Side-chain substitutions in a minibinder against a bacterial SET protein

The site on the target, bacterial nuclear protein SET, posed a mixed chemical problem. Greasy side chains that favor burial lay among acidic groups and loop backbone, which give up their water only at a cost unless offered polar partners. Every binding call here came from predicted structures, and neither structures nor outcomes were measured.

Target: MNHESIEIKASSHGLGVFAKKIFVKNEQILHYAGAVISSGSAQEVDEADHCLQIGPNIFLGPSGEADDYLNHSCEPNSAVIINGQNATLIALRKIIPDEEIVNDYSLTVDEAGWTMRCTCDSSKCRGTIKSFRELPKDWQAHYKAMGIVPKFILENTPPRSIP

Starting binder, 68 residues: MSIEELIEELYRLIKEKQEIGIGHKFRMAVFLFRTLKQLEEKYRNKDGKESEEEIIKALKKIKEKLEE

In silico complex, binder last:
């Protein structure tokens, strides 16, 4: 699926989403178009291919649109903003034409013990993709200071012990 | 195979995907992992009204999806 401002094409990790214009910081890049699905039933499992977590048991399923092809980076240029059951992708900085649009998957995962090996090749790569709460504390603090941590994750973060 | 054995097998299959690190399937695996944990909780708690047959059906679909 191509749009006047973005396109899907080959990247080092299969398909990816690429800018066709300049996006400025905080500009909306796309809207996630998947149907709302709930975890916990057989009927929803068939829709599991490109789920985005938007709440404790609520996901956006596959859309068949560009949002399905957004890849991970530990050095993201975009972030997902969740409002209710709606999700949009915004630019975190200037993005130029032909730049791949990537986000940090850990910002939308609240699942204890979940991890997966990271292949993003960034110089800041963490080596693994983990749930937000299991990121190093300086990464958590950085993302919180940017105001890009979804509310459903912030509400479930356990209190920190003071050393 | 018992429900307990199927649940254990599914956790093993998910762990294999986590260790392989095939990032393009990351978001699918998160959904399936969450669903598996919910089904396990429903099975163990006995407070739910969901039939054992419905739980088995869902577990088998998770297995099919993981084996794709």

The binder's second helix lay across the site, with Phe31 among target Ile37, Ala48 and Phe59. Its first helix reached target Trp114 through Arg117, and its third covered target Ala42 through Asp49. Each variant was built on and compared with the reference, the best design up to that point, initially the starting binder. All substitutions were in the binder.

Tried p.Lys61Glu with p.Lys65Pro; binding to the target dropped, per model. These third-helix lysines had formed salt bridges with target Asp46 and Asp49, respectively, and neither replacement kept its bridge. A carboxylate suits an acidic neighborhood poorly, and proline can disturb a helix, so either could have contributed.

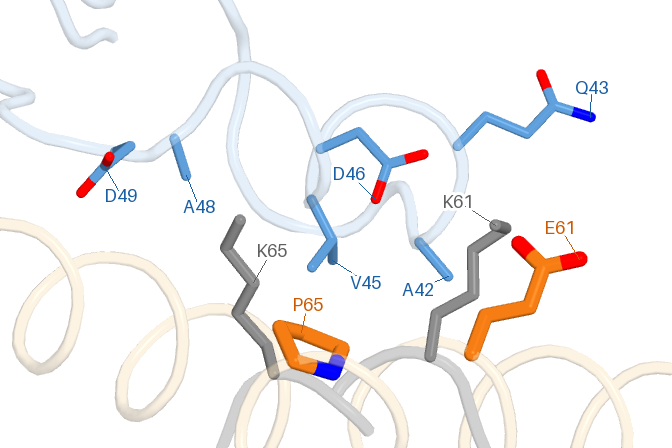
Binder p.Lys61Glu and p.Lys65Pro near target Val45, Asp46 and Asp49, with old side chains gray, new ones orange and target residues blue. Each close-up shows one of several predicted models, with close polar atoms joined by dashes; a bond that most other predictions lack is treated as absent in the text.

The pair p.Gly23Asn and p.Phe26Ser, and its consequence for complex formation: a predicted gain. Early in the second helix, Asn23 hydrogen-bonded to target His13 and Tyr105, where glycine had made little contact. Phe26 had rested against target Tyr105, Val109, Trp114, Met116 and Ile129, whereas serine kept only Met116. New polar contacts may have outweighed the lost burial, though the substitutions were not separated. Both entered the reference.

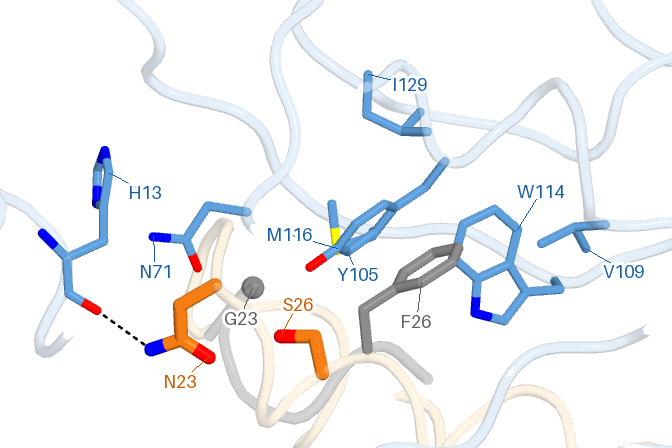
Binder p.Phe26Ser and p.Gly23Asn with target His13, Tyr105, Trp114 and Met116.

Once p.Phe31Val was introduced, the modelled interaction weakened sharply. Valine, in the middle of the second helix, still met target Glu44, Ala48, Cys51 and Phe59 but no longer reached Ile37, Ser38, Ser39 or Val45. The pocket apparently needed the ring's volume, which a short branched side chain could not supply.

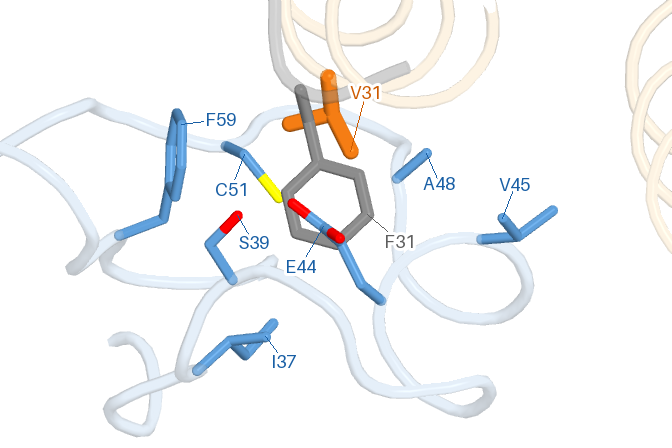
Binder p.Phe31Val among target Ile37, Ser39, Ala48 and Phe59.

Tried p.Ile22Leu with p.Leu32Phe; predicted binding fell. In the loop before the second helix, Leu22 kept the backbone pairing with target Arg117 but traded contact with Met116 for Thr119. Phe32 touched target Val45 as well as Ala48, while binder Met28 lost Ala48. These modest shifts did not clearly explain the decline.

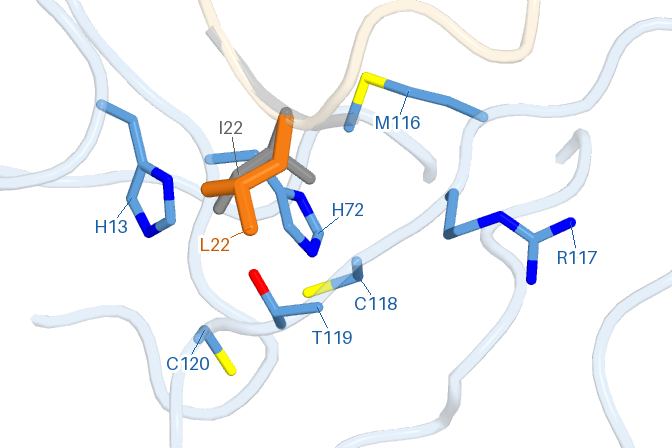
Binder p.Ile22Leu beside target His13, His72 and Met116 through Cys120.

For p.Lys25Arg, p.Phe33Pro and p.Thr35Glu together, the computed consequence was a large loss. No reliable bound arrangement emerged. Previously, Lys25 had grazed target His50, Phe33 had lain against target Glu111 and Gly113, and Thr35 had hydrogen-bonded to the backbone of target Gly40. A proline inside the main binding helix was a plausible cause, but was not tested alone.

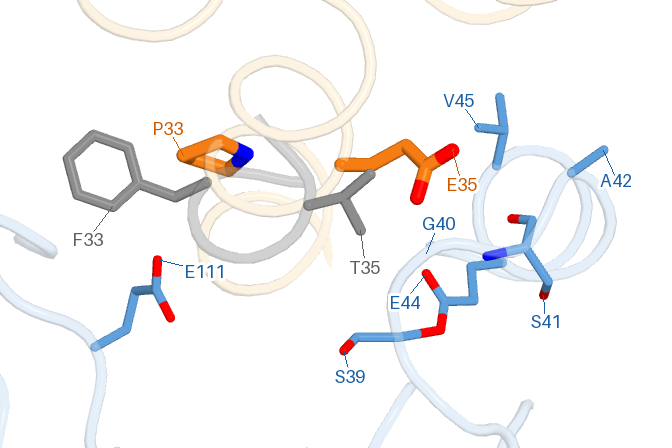
Binder p.Thr35Glu and p.Phe33Pro with target Gly40, Glu44 and Glu111.

With p.Glu19Gln and p.Ile62Asp introduced, the predicted interaction weakened greatly, and the binder's placement was too uncertain to read contacts from. Glu19, in the first helix, had only brushed target Arg117, while Ile62, in the third, had covered target Val45. Putting a charge against that nonpolar side chain seemed the likelier problem.

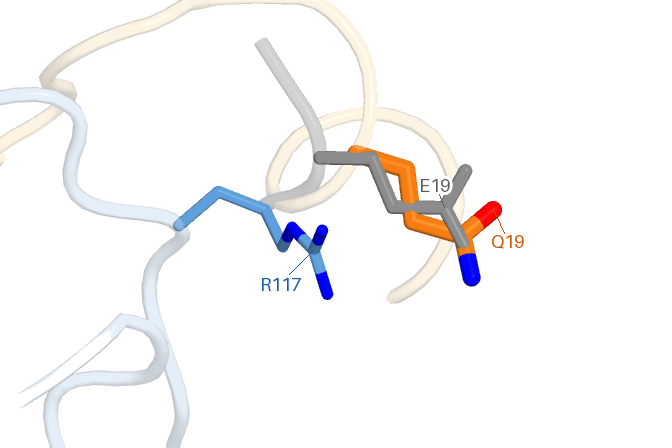
Binder p.Glu19Gln near target Arg117, with the variant laid onto the earlier design's pose.

Tried p.Lys25Ile, p.Arg34Ser and p.Ala58Thr; binding rose, per model. Arg34 had formed a salt bridge with target Glu111 and a hydrogen bond to Asn57. The smaller serine hydrogen-bonded to both, added a bond to Ser39 and touched Phe59. In the third helix, Thr58 added contact with target Ser41 and a hydrogen bond to the Ala42 backbone, while Ile25 made no lasting contact. Short hydroxyl side chains may have suited these close polar surfaces, although credit could not be divided. All three were carried forward.

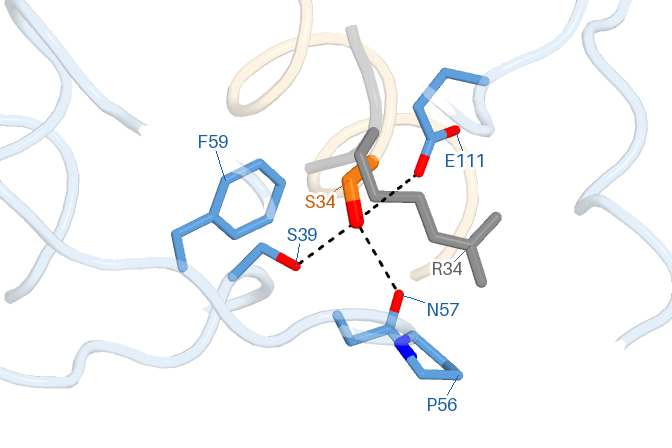
Binder p.Arg34Ser among target Ser39, Asn57, Phe59 and Glu111.

Combining p.Met28Ile, p.Phe33Ser and p.Gln38Lys brought a large predicted loss in complex formation. Along the second helix, Ile28 gave up target Ala48, and Ser33 exchanged the ring's contacts with target Gly113 and Trp114 for a hydrogen bond to Glu111. Lys38 lost glutamine's hydrogen bonds to target Ser39 and Asn57, perhaps because lysine can only donate them whereas an amide also accepts.

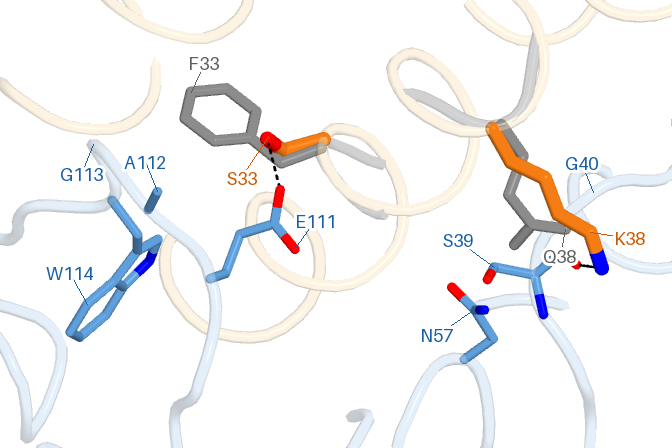
Binder p.Gln38Lys and p.Phe33Ser with target Ser39, Asn57, Glu111 and Trp114.

Once p.Arg44Lys was introduced, the modelled interaction persisted essentially unaltered. Neither side chain at this second-helix position engaged the target consistently, and the charge was conserved. The reference stayed as it was.

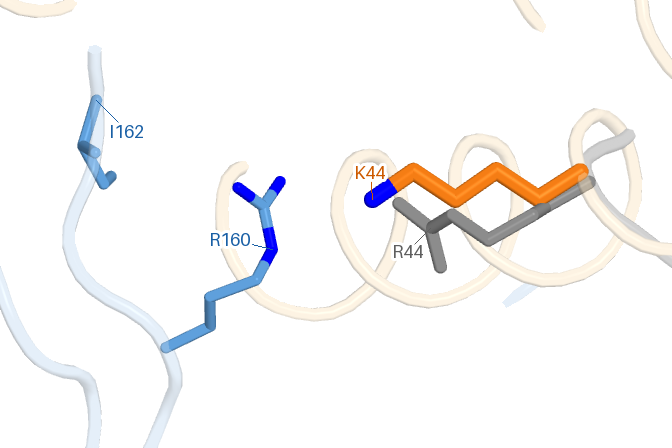
Binder p.Arg44Lys with target Arg160 and Ile162.

Tried p.Gln18Met, p.Arg27Lys and p.Lys65Ile; predicted binding held about steady. Met18, in the first helix, lost a hydrogen bond to the target Thr115 backbone but lay against Trp114. Arg27 had bonded to the backbone of target His50, Cys51, Asp67 and Asp68; lysine, also a cationic donor, used Asp68 and Leu70. Ile65 gave up the salt bridge to target Asp49. Either these contacts were dispensable or the changes offset one another, and none was kept.

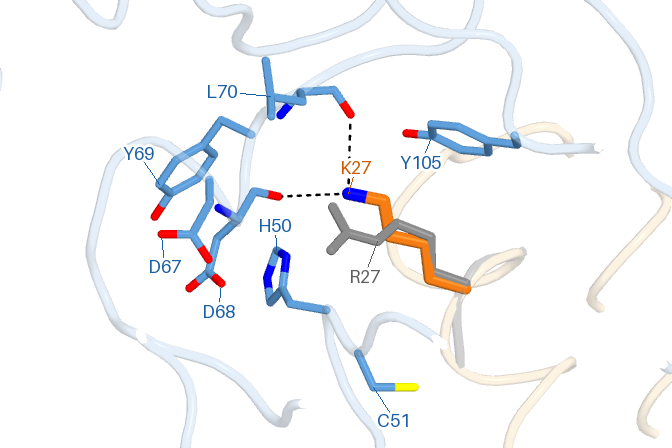
Binder p.Arg27Lys near target His50, Asp67, Asp68 and Leu70.

For p.Glu19Gln alone, the computed consequence was no real difference. In this reference Glu19 formed a salt bridge with target Arg117, which the neutral amide hardly contacted. The bridge evidently added little, pointing to p.Ile62Asp in the earlier pair, although the background had since changed. Glu19 was retained.

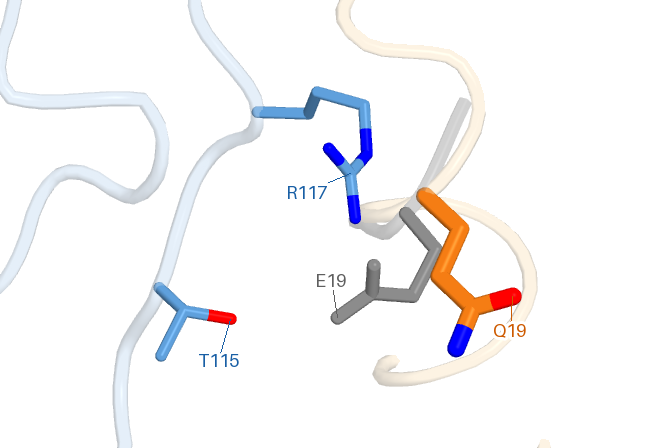
Binder p.Glu19Gln beside target Thr115 and Arg117.

With p.Leu32Phe introduced by itself, the predicted interaction strengthened. Leucine had only skimmed target Val45 and Ala48, whereas the larger ring settled against Ala48, plausibly burying more nonpolar surface. Farther away, binder Gln18 gained contacts with target Gly113 and Trp114, and binder Asn23 shifted from target Asn71 and Tyr105 to Met116. The earlier loss with Phe32 may therefore have reflected p.Ile22Leu or the different background. This variant became the reference.

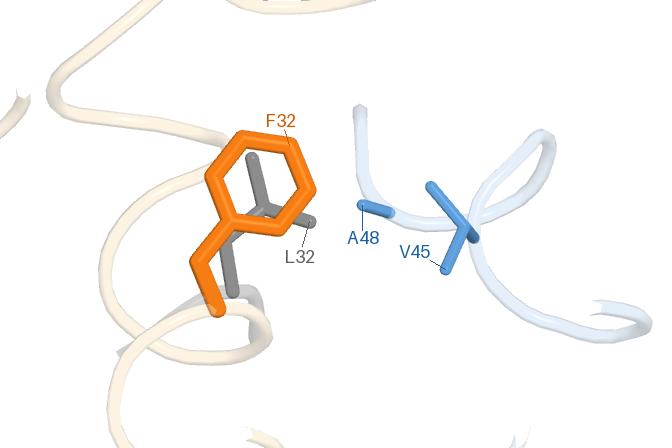
Binder p.Leu32Phe next to target Val45 and Ala48.

Tried p.Val30Trp with p.Lys65Arg; binding dropped steeply, per model. Val30, in the second helix, had sat among target Gln53, Phe59, Val109 and Trp114. Tryptophan kept these neighbors, reached Thr108 and hydrogen-bonded to Gln53, while Arg65 moved the salt bridge from target Asp46 to Asp49. The local contacts did not explain the loss, but binder Gln18 lost hydrogen bonds to target Gly113 and Thr115, hinting that the bulky indole had shifted the binder.

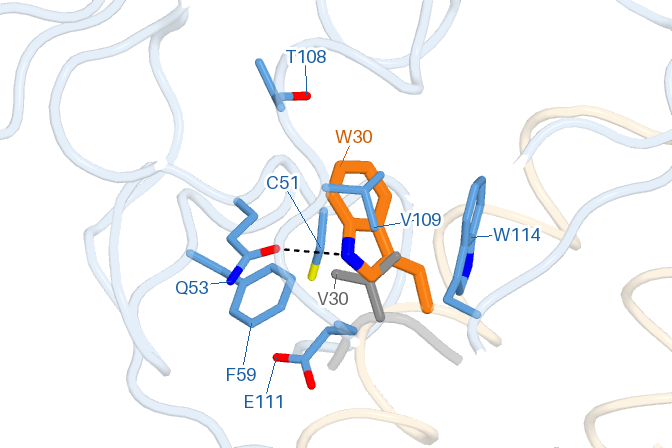
Binder p.Val30Trp among target Gln53, Phe59, Thr108, Val109 and Trp114.

The set p.Gln18His, p.Ser26Glu and p.Lys65Arg had a large loss as its predicted consequence. His18 lacked glutamine's hydrogen bonds to target Gly113 and Thr115, and Glu26 lacked serine's to Trp114 and Thr115. Arg65 bonded to target backbone around Val45 but formed no salt bridge. Loosening along the target's Gly113 to Arg117 segment was a possible cause, though a cost from arginine could not be excluded.

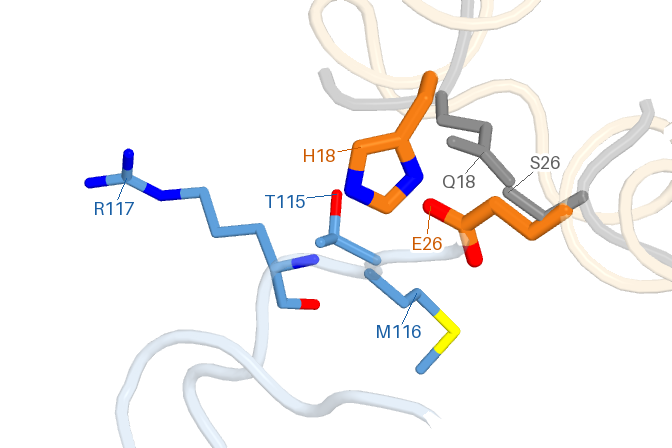
Binder p.Gln18His and p.Ser26Glu near target Thr115, Met116 and Arg117, with the old binder laid onto the new pose.

Once p.Lys65Tyr was introduced, the modelled interaction remained about the same. Tyrosine replaced the salt bridge to target Asp46 with a hydrogen bond and lay against Val45. A positive charge thus seemed unnecessary at this end of the third helix, but lysine stayed in the reference.

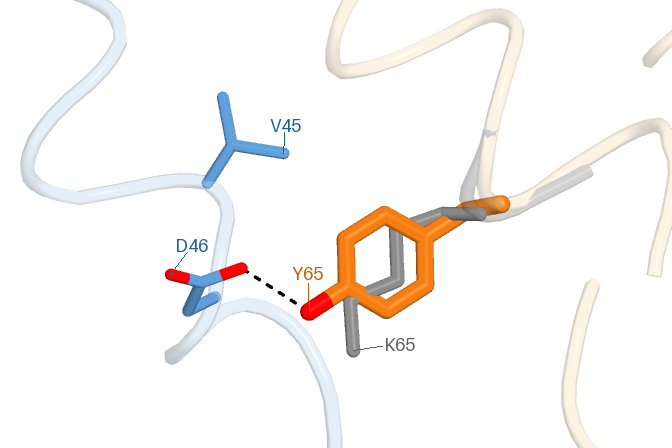
Binder p.Lys65Tyr beside target Val45 and Asp46.

Tried p.Val30Ala, p.Leu39Glu and p.Ile62Val; predicted binding fell sharply. Ala30 only grazed target Gln53, Phe59, Val109 and Trp114, against which valine had nestled. Glu39, like leucine, scarcely met target Gly40, and Val62 still covered target Val45. An underfilled pocket was the most visible defect, though the other substitutions may have contributed.

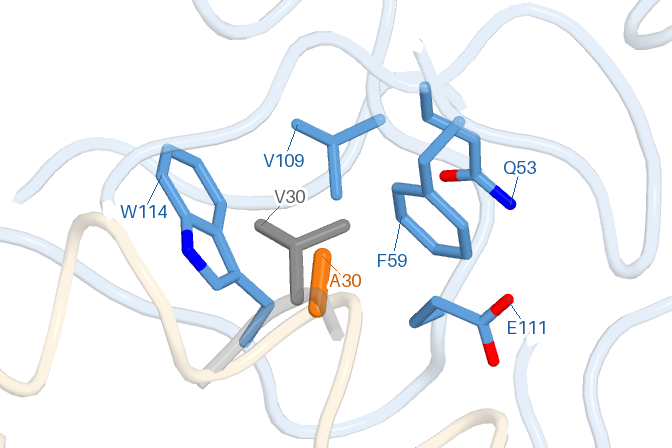
Binder p.Val30Ala among target Gln53, Phe59, Val109 and Trp114.

For p.Gln18Leu, p.Ser26Leu and p.Val30Ile, the computed effect on complex formation was a large loss. Both leucines lacked their predecessors' hydrogen bonds to the target's Gly113 to Thr115 stretch, and binder Glu19 and Asn23 lost theirs to target Arg117. Ile30 kept valine's neighbors and added target Glu111. Since Met18 had been tolerated in an earlier combination, lost polarity at position 18 seemed an incomplete explanation, and crowding at 26 or 30 was also plausible.

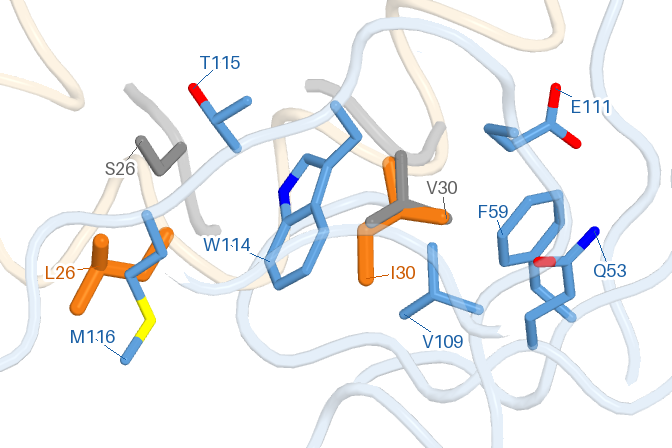
Binder p.Val30Ile and p.Ser26Leu with target Phe59, Val109, Trp114 and Met116.

Once p.Leu39Asp was introduced, the predicted interaction weakened. Both side chains at this second-helix position made only glancing contact with target Gly40, which left the result unexplained locally. Binder Gln18 and Asn23 lost distant hydrogen bonds to target Gly113 and Arg117, respectively. As with Glu39, added negative charge near an acidic surface, or a less stable binder, may have mattered.

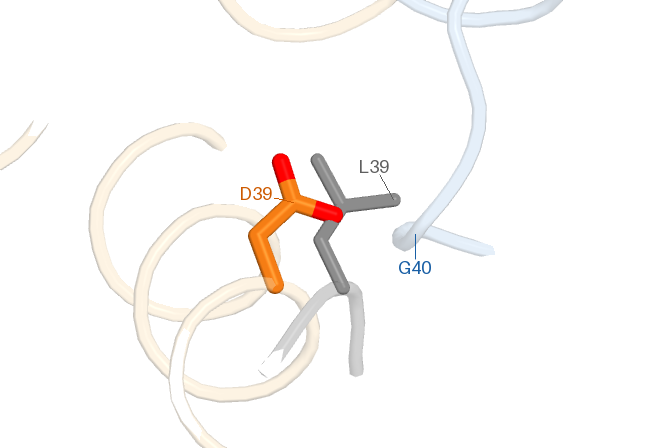
Binder p.Leu39Asp near target Gly40.

The best design overall carried p.Gly23Asn, p.Lys25Ile, p.Phe26Ser, p.Leu32Phe, p.Arg34Ser and p.Ala58Thr. It was predicted to bind far better than the starting binder, with a confidently modelled interface.

Final binder: MSIEELIEELYRLIKEKQEIGINHISRMAVFFFSTLKQLEEKYRNKDGKESEEEIIKTLKKIKEKLEE

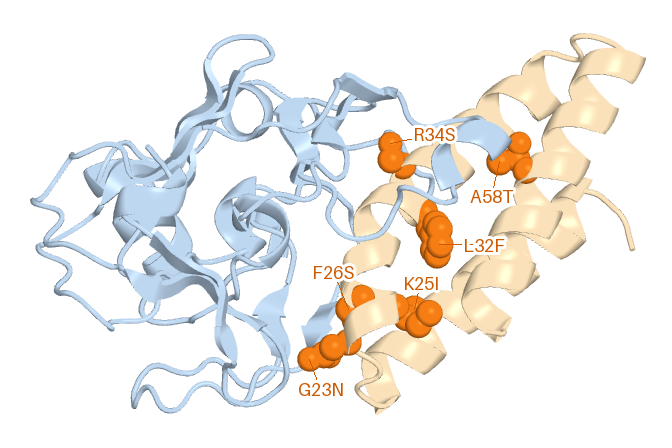
The whole final complex, with the target pale blue, the binder pale orange and side chains that differ from the start as orange spheres.

For this target, the predictions favored a nonpolar center flanked by hydrogen bonds. The clearest preferences, each tested alone, were for binder Phe31 in the pocket by target Ile37 and Phe59, and binder Phe32 against target Ala48. Combined variants also supported a modestly sized valine at binder position 30, a ring at 33 beside target Trp114, and a nonpolar residue at 62 over target Val45.

Around that center, the favored designs carried small or neutral polar side chains, whose individual contributions were not isolated. Binder Asn23 and Ser26, with the more replaceable Gln18, followed target Gly113 through Arg117. Binder Ser34, Thr35, Gln38 and Thr58 served target Ser39 through Ala42 and Asn57. Binder position 27 worked with either arginine or lysine, and positions 19, 44 and 65 tolerated some change.

The predictions argued against shrinking binder position 31 or placing an acid at 39. With less certainty, they disfavored resizing position 30, enlarging 26, putting acids at 61 or 62, and introducing proline into the contacting helices.